# Fitting a nanobody to a DUF3805 domain protein

The surface this nanobody covers is a helix, the edge of a neighbouring strand and the loops beside them, on a DUF3805 domain-containing protein from Haliea. All structures and binding outcomes here are computed predictions, and none comes from an assay.

Target: MNIVETEWWSMALAPEWWADVEEDGTVLVADEDDVGCLEMTTLHKTDGDLGQAELRQIAAAESPAASGWQAVTCGDFAGWSTRFIEEDAAVREWYLAAQGLLLFVSYSCDSDNRGMDDAAVDALLDTLALSEAAPG

Starting binder: QVQLVESGGGLVQAGGSLRLSCAASGSISDNTIMGWYRQAPGKQRELVAAISSGGRKGYADSVKGRFTISRDNAKNTVYLQMNSLKPGDTAVYYCNLFQREGGRFDLYWGQGTQVTVSS

Numbering runs sequentially along each chain, without an antibody scheme. The binder's CDR3 runs along target residues L43 to T46, while CDR1 and the framework meet the helix around target Q57. Each variant is made from the best design so far, the incumbent, and compared with it.

## F to E at position 105 and D to Q at position 106

In CDR3, F105 lies against target L43, H44, K45, L50, I58 and L102, with backbone hydrogen bonds to H44 and T46. Its neighbour D106 also hydrogen-bonds to T46. Do these mutations make the binder stick better?

No, predicted binding is far worse, and no reliable pose emerges. Putting a charge among hydrophobic side chains is a likely cause, though the two mutations share the result.

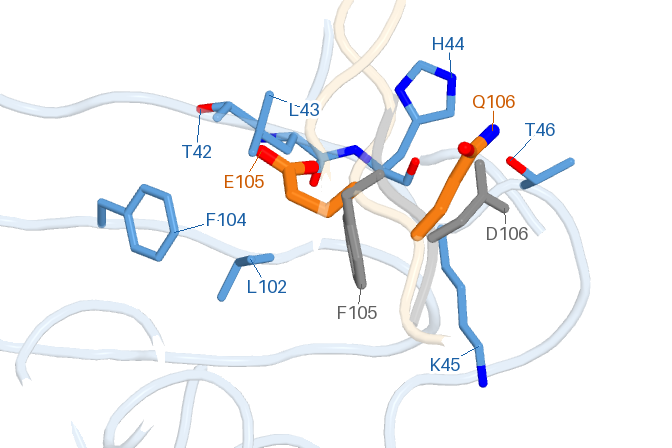
F to E at 105 and D to Q at 106, laid onto the incumbent's pose near target L43 to T46 and L102, with old side chains gray, new ones orange and target residues blue. Dashes in these pictures mark polar contacts in a single prediction; the discussion ignores those that don't recur across predictions.

## D to A at position 106

This time only D106, the partner of target T46, changes. Would you keep this variant or drop it?

Drop it; predicted binding suffers. Alanine only grazes T46, and the lost hydrogen bond probably explains the decline.

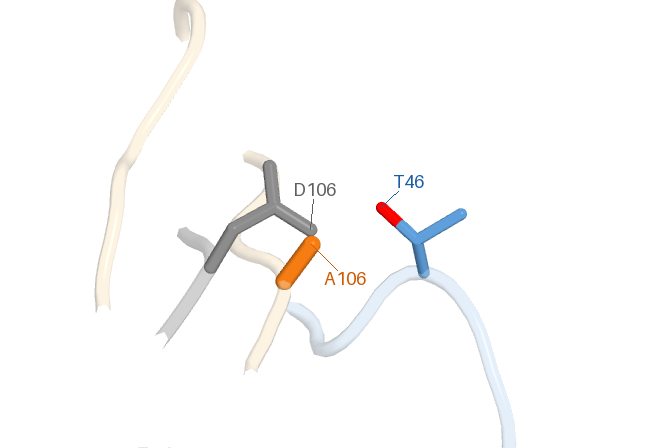
D to A at 106, beside target T46.

## G to A at position 58 and F to T at position 98

G58 in CDR2 brushes target P64, while F98 in CDR3 rests on target I58, E62 and L102. Is this variant an improvement or a regression?

A predicted regression, with no dependable pose. Threonine may be too small to replace the ring, but we cannot separate its effect from the alanine's.

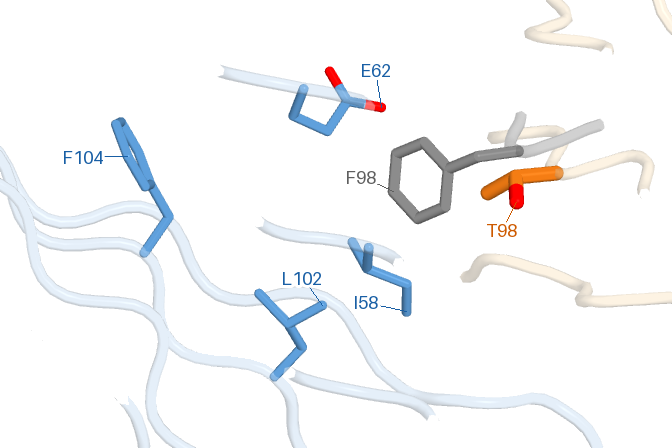
F to T at 98, near target I58, E62 and L102.

## F to R at position 98

Now the ring resting on target I58, E62 and L102 changes alone. True or false: arginine makes this a weaker binder.

True, it is predicted to be much weaker, and its placement becomes uncertain. Although target E62 offers an opposite charge, this site seems to need a large nonpolar group.

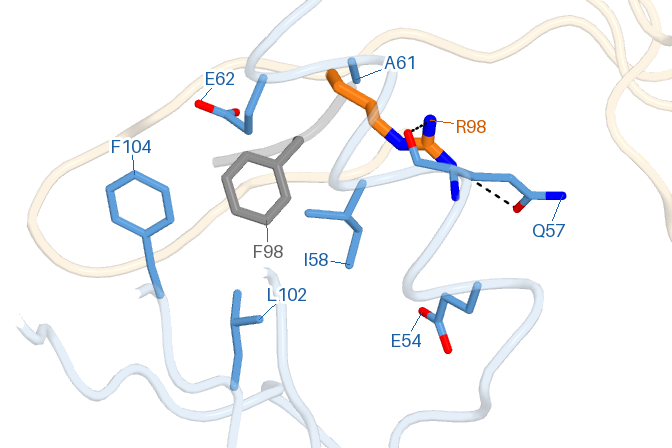
F to R at 98, near target I58, E62 and L102.

## R to F at position 100

R100 in CDR3 leans on target L43. Does the phenylalanine variant bind more tightly?

Yes, much more tightly in the prediction, and it becomes the incumbent. F100 touches both L43 and I58 of the target, plausibly bridging strand and helix with one hydrophobic ring. Nearby, binder I33 gains contact with target I58, while binder F98 loses target L102.

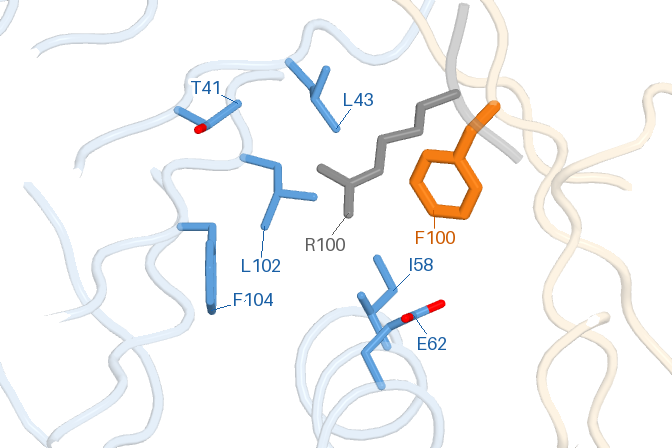
R to F at 100, among target L43, I58 and L102.

## R to Y at position 104

R104 in CDR3 only skims target L43, H44 and T46. Imagine tyrosine there instead: how would affinity compare?

Predicted affinity is lower. Y104 settles against target H44 and T46, but binder L47, A50 and F98 each lose a contact elsewhere. A small shift in pose may be responsible, since the local contacts do not explain the decline.

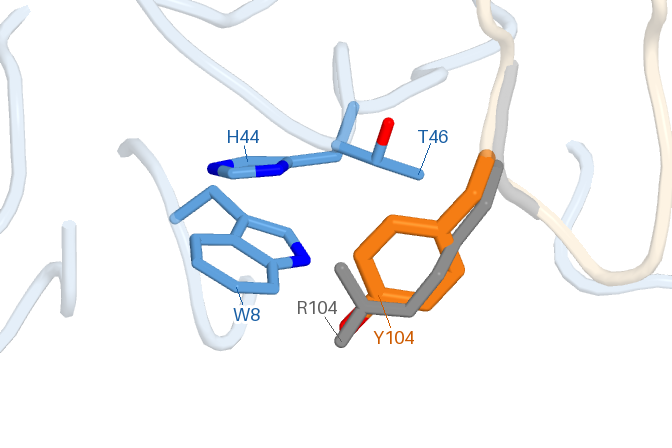
R to Y at 104, beside target W8, H44 and T46.

## G to D at position 58

In the incumbent, binder G58 makes only glancing contact with target A60. Does aspartate help the binder stick?

Yes, predicted binding improves, and we carry the mutation forward. D58 rests on A60, while binder R56 trades its salt bridge with target E62 for hydrogen bonds to the backbone of target A61 and S63. The benefit may come from seating CDR2 better at the helix end.

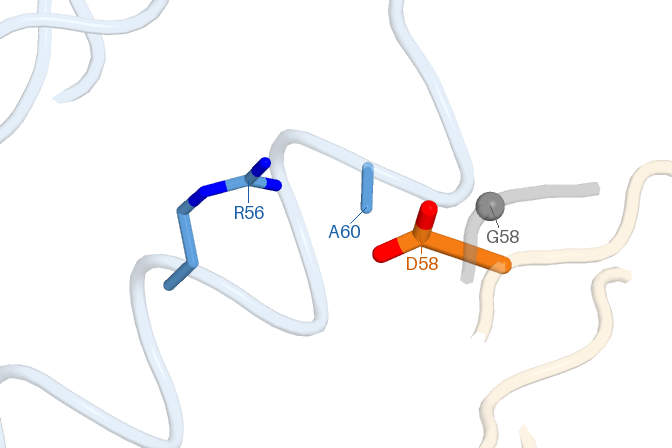
G to D at 58, beside target R56 and A60.

## M to G at position 34 and G to Y at position 103

M34 in CDR1 scarcely meets target Q57, and G103 in CDR3 shares a backbone hydrogen bond with target H44. Keep this pair or drop it?

Keep it; predicted binding improves, making this the incumbent. The backbone of G34 hydrogen-bonds to Q57. Y103 retains the H44 bond, lies against target D24 and T41, and hydrogen-bonds to the side chain and backbone of D24. Either mutation could account for the gain.

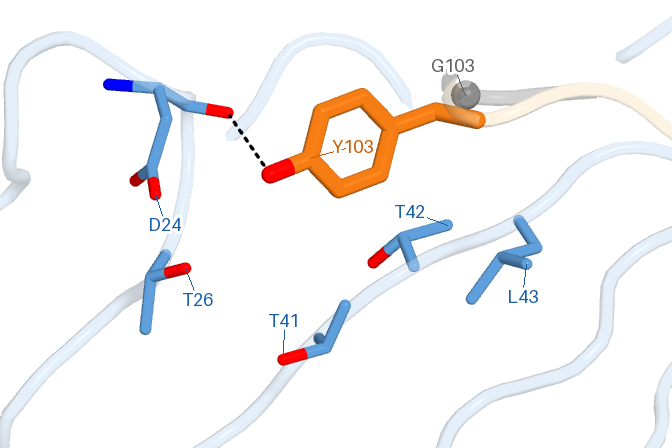
G to Y at 103, near target D24, T26 and T41.

## F to L at position 100

Binder F100 spans target L43 and I58. Is leucine an improvement or a regression?

A large predicted regression. L100 holds no lasting contact with the target, although binder Y103 now touches target L43. Being hydrophobic is apparently not enough, and the ring's reach and flat face probably matter.

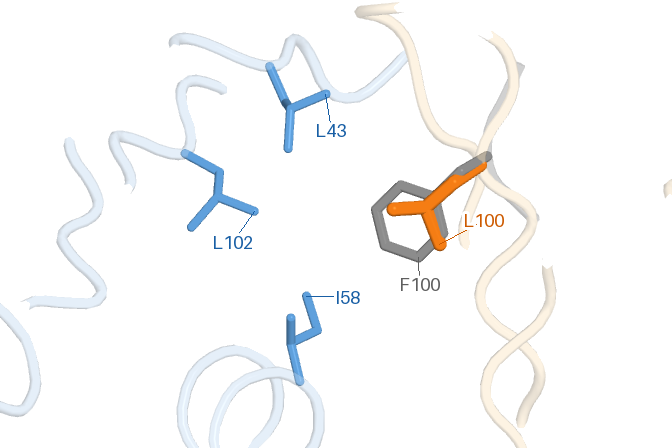
F to L at 100, among target L43, I58 and L102.

## R to A at position 56

Binder R56 in CDR2 lies on target A61 and S63 and hydrogen-bonds to the S63 backbone. True or false: alanine weakens binding.

False; predicted binding hardly shifts, so the incumbent stays. A56 touches target P64 instead, which suggests that the arginine's contacts at this rim are replaceable.

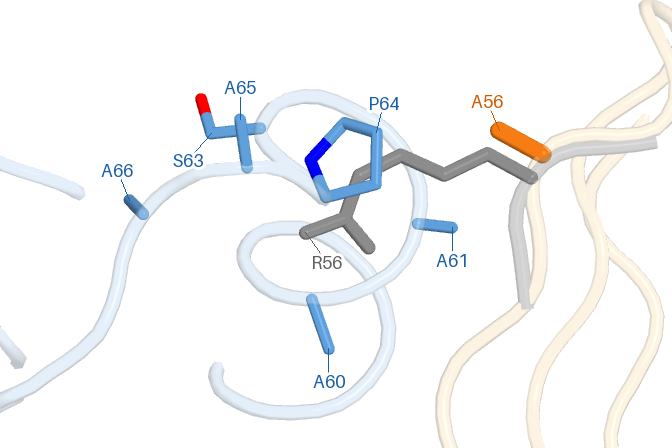
R to A at 56, beside target A61, S63 and P64.

## Y to N at position 103

Binder Y103 reaches target D24 and T41 and pairs its backbone with target H44. Does the asparagine variant bind more tightly?

No, predicted binding is essentially unchanged, and tyrosine stays. N103 keeps only the backbone bond to H44, so the ring's contacts seem dispensable. That hints that binder G34 contributed to the earlier gain, though it is never tested alone.

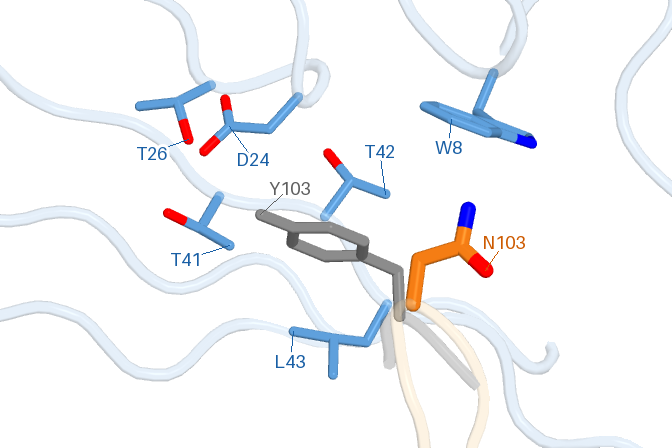
Y to N at 103, near target D24, T26 and T41.

## R to I at position 56 and R to H at position 104

Binder R56 contacts target A61 and S63, while binder R104 brushes target H44 and T46. Imagine both replaced: how would affinity compare?

Predicted affinity is comparable, and the incumbent stands. I56 meets target P64, as alanine did, and H104 rests on target H44. Neither arginine appears essential, although opposing effects could cancel.

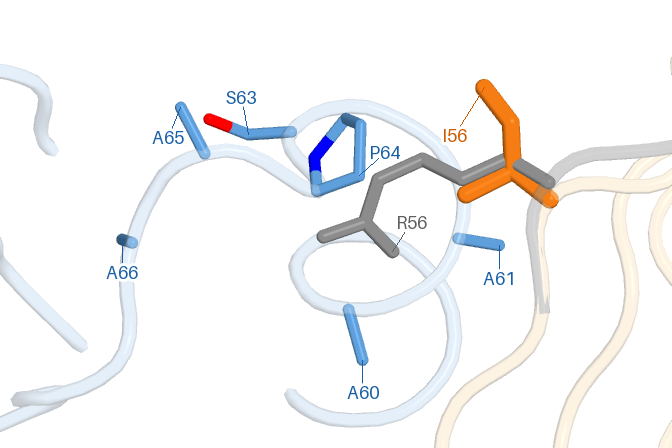
R to I at 56, beside target A61, S63 and P64.

## G to T at position 34 and F to M at position 100

Binder G34 bonds through its backbone to target Q57, and binder F100 covers target L43 and I58. Do these mutations make the binder stick better?

No, predicted binding is far worse. T34 loses the hydrogen bond, M100 reaches only L43, and binder F98 loses target L50 and E54. The leucine result makes the missing ring a strong suspect, but threonine may also contribute.

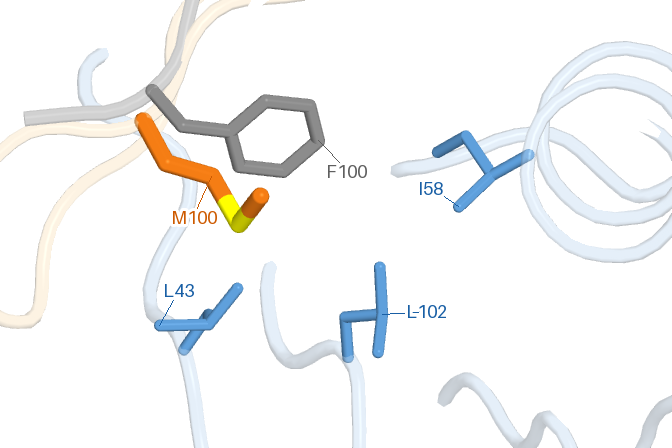
F to M at 100, among target L43, I58 and L102.

## I to L at position 51 and L to F at position 107

I51 in CDR2 grazes target A61, and L107 in CDR3 lies against target K45 and E54. Would you keep this variant?

Drop it; predicted binding suffers badly. L51 makes no persistent contact, and F107 trades K45 for target I58. Binder I33 loses target I58 and E62, and binder G34 loses its bond to target Q57. The larger ring may crowd the helix and displace CDR1, though neither mutation is isolated.

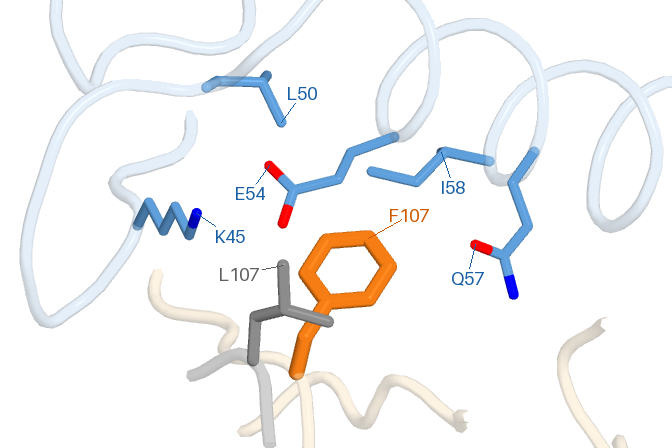
L to F at 107, near target K45, E54 and I58.

## A to R at position 50 and R to F at position 56

In CDR2, A50 lightly touches target Q57 and A61, while R56 contacts target A61 and S63. Improvement or regression?

A large predicted regression, with no trustworthy pose. Since position 56 tolerates alanine and isoleucine, a long arginine crowding the helix from position 50 is the likelier cause, though phenylalanine cannot be cleared.

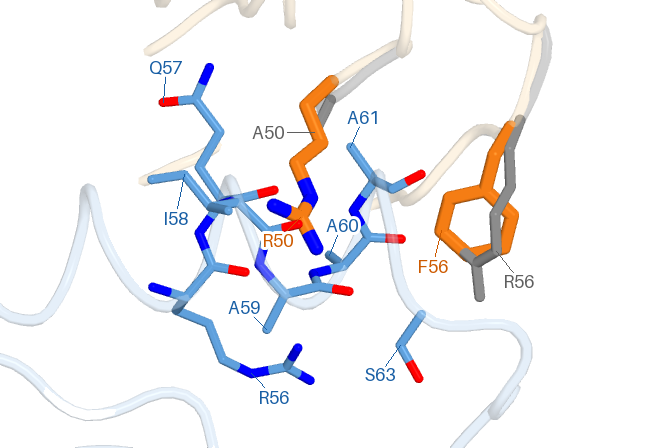
A to R at 50 and R to F at 56, laid onto the incumbent's pose near target Q57, A61 and S63.

## What this target wants from a binder

The best design carries M to G at position 34, G to D at 58, R to F at 100 and G to Y at 103. It is predicted to bind far better than the start, with a confidently modelled interface.

Best binder: QVQLVESGGGLVQAGGSLRLSCAASGSISDNTIGGWYRQAPGKQRELVAAISSGGRKDYADSVKGRFTISRDNAKNTVYLQMNSLKPGDTAVYYCNLFQFEGYRFDLYWGQGTQVTVSS

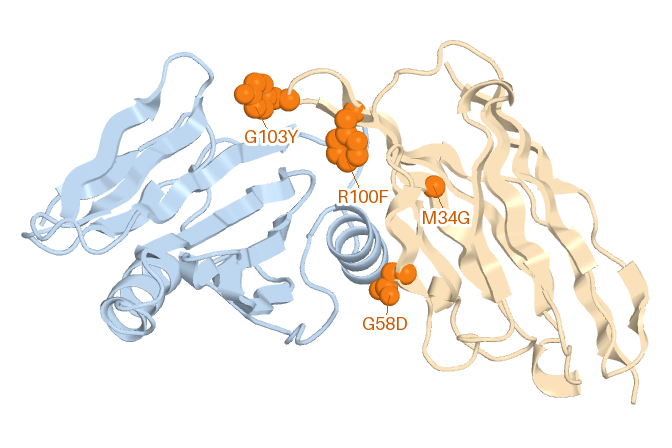
The whole final complex, with the target pale blue, the binder pale orange and side chains that differ from the start as orange spheres.

The predictions favor phenylalanines at binder positions 98, 100 and 105, together covering target L43, L50, I58 and L102. The evidence is clearest at 100, where arginine and leucine both fare much worse. They also favor preserving the backbone bonds from binder 103 and 105 to the target's H44 and T46, with aspartate at 106 bonding to T46.

Along the helix, the favored design puts aspartate at binder 58 against target A60, and surrounds target Q57 with hydrogen bonds from binder G34, Y37 and N96. Binder positions 56 and 103 tolerate smaller side chains.

The predictions argue against arginine at binder 98, tyrosine at 104 and alanine at 106. Less certainly, because the evidence comes from paired mutations, they discourage a charge at 105 and extra bulk at 34, 50 or 107.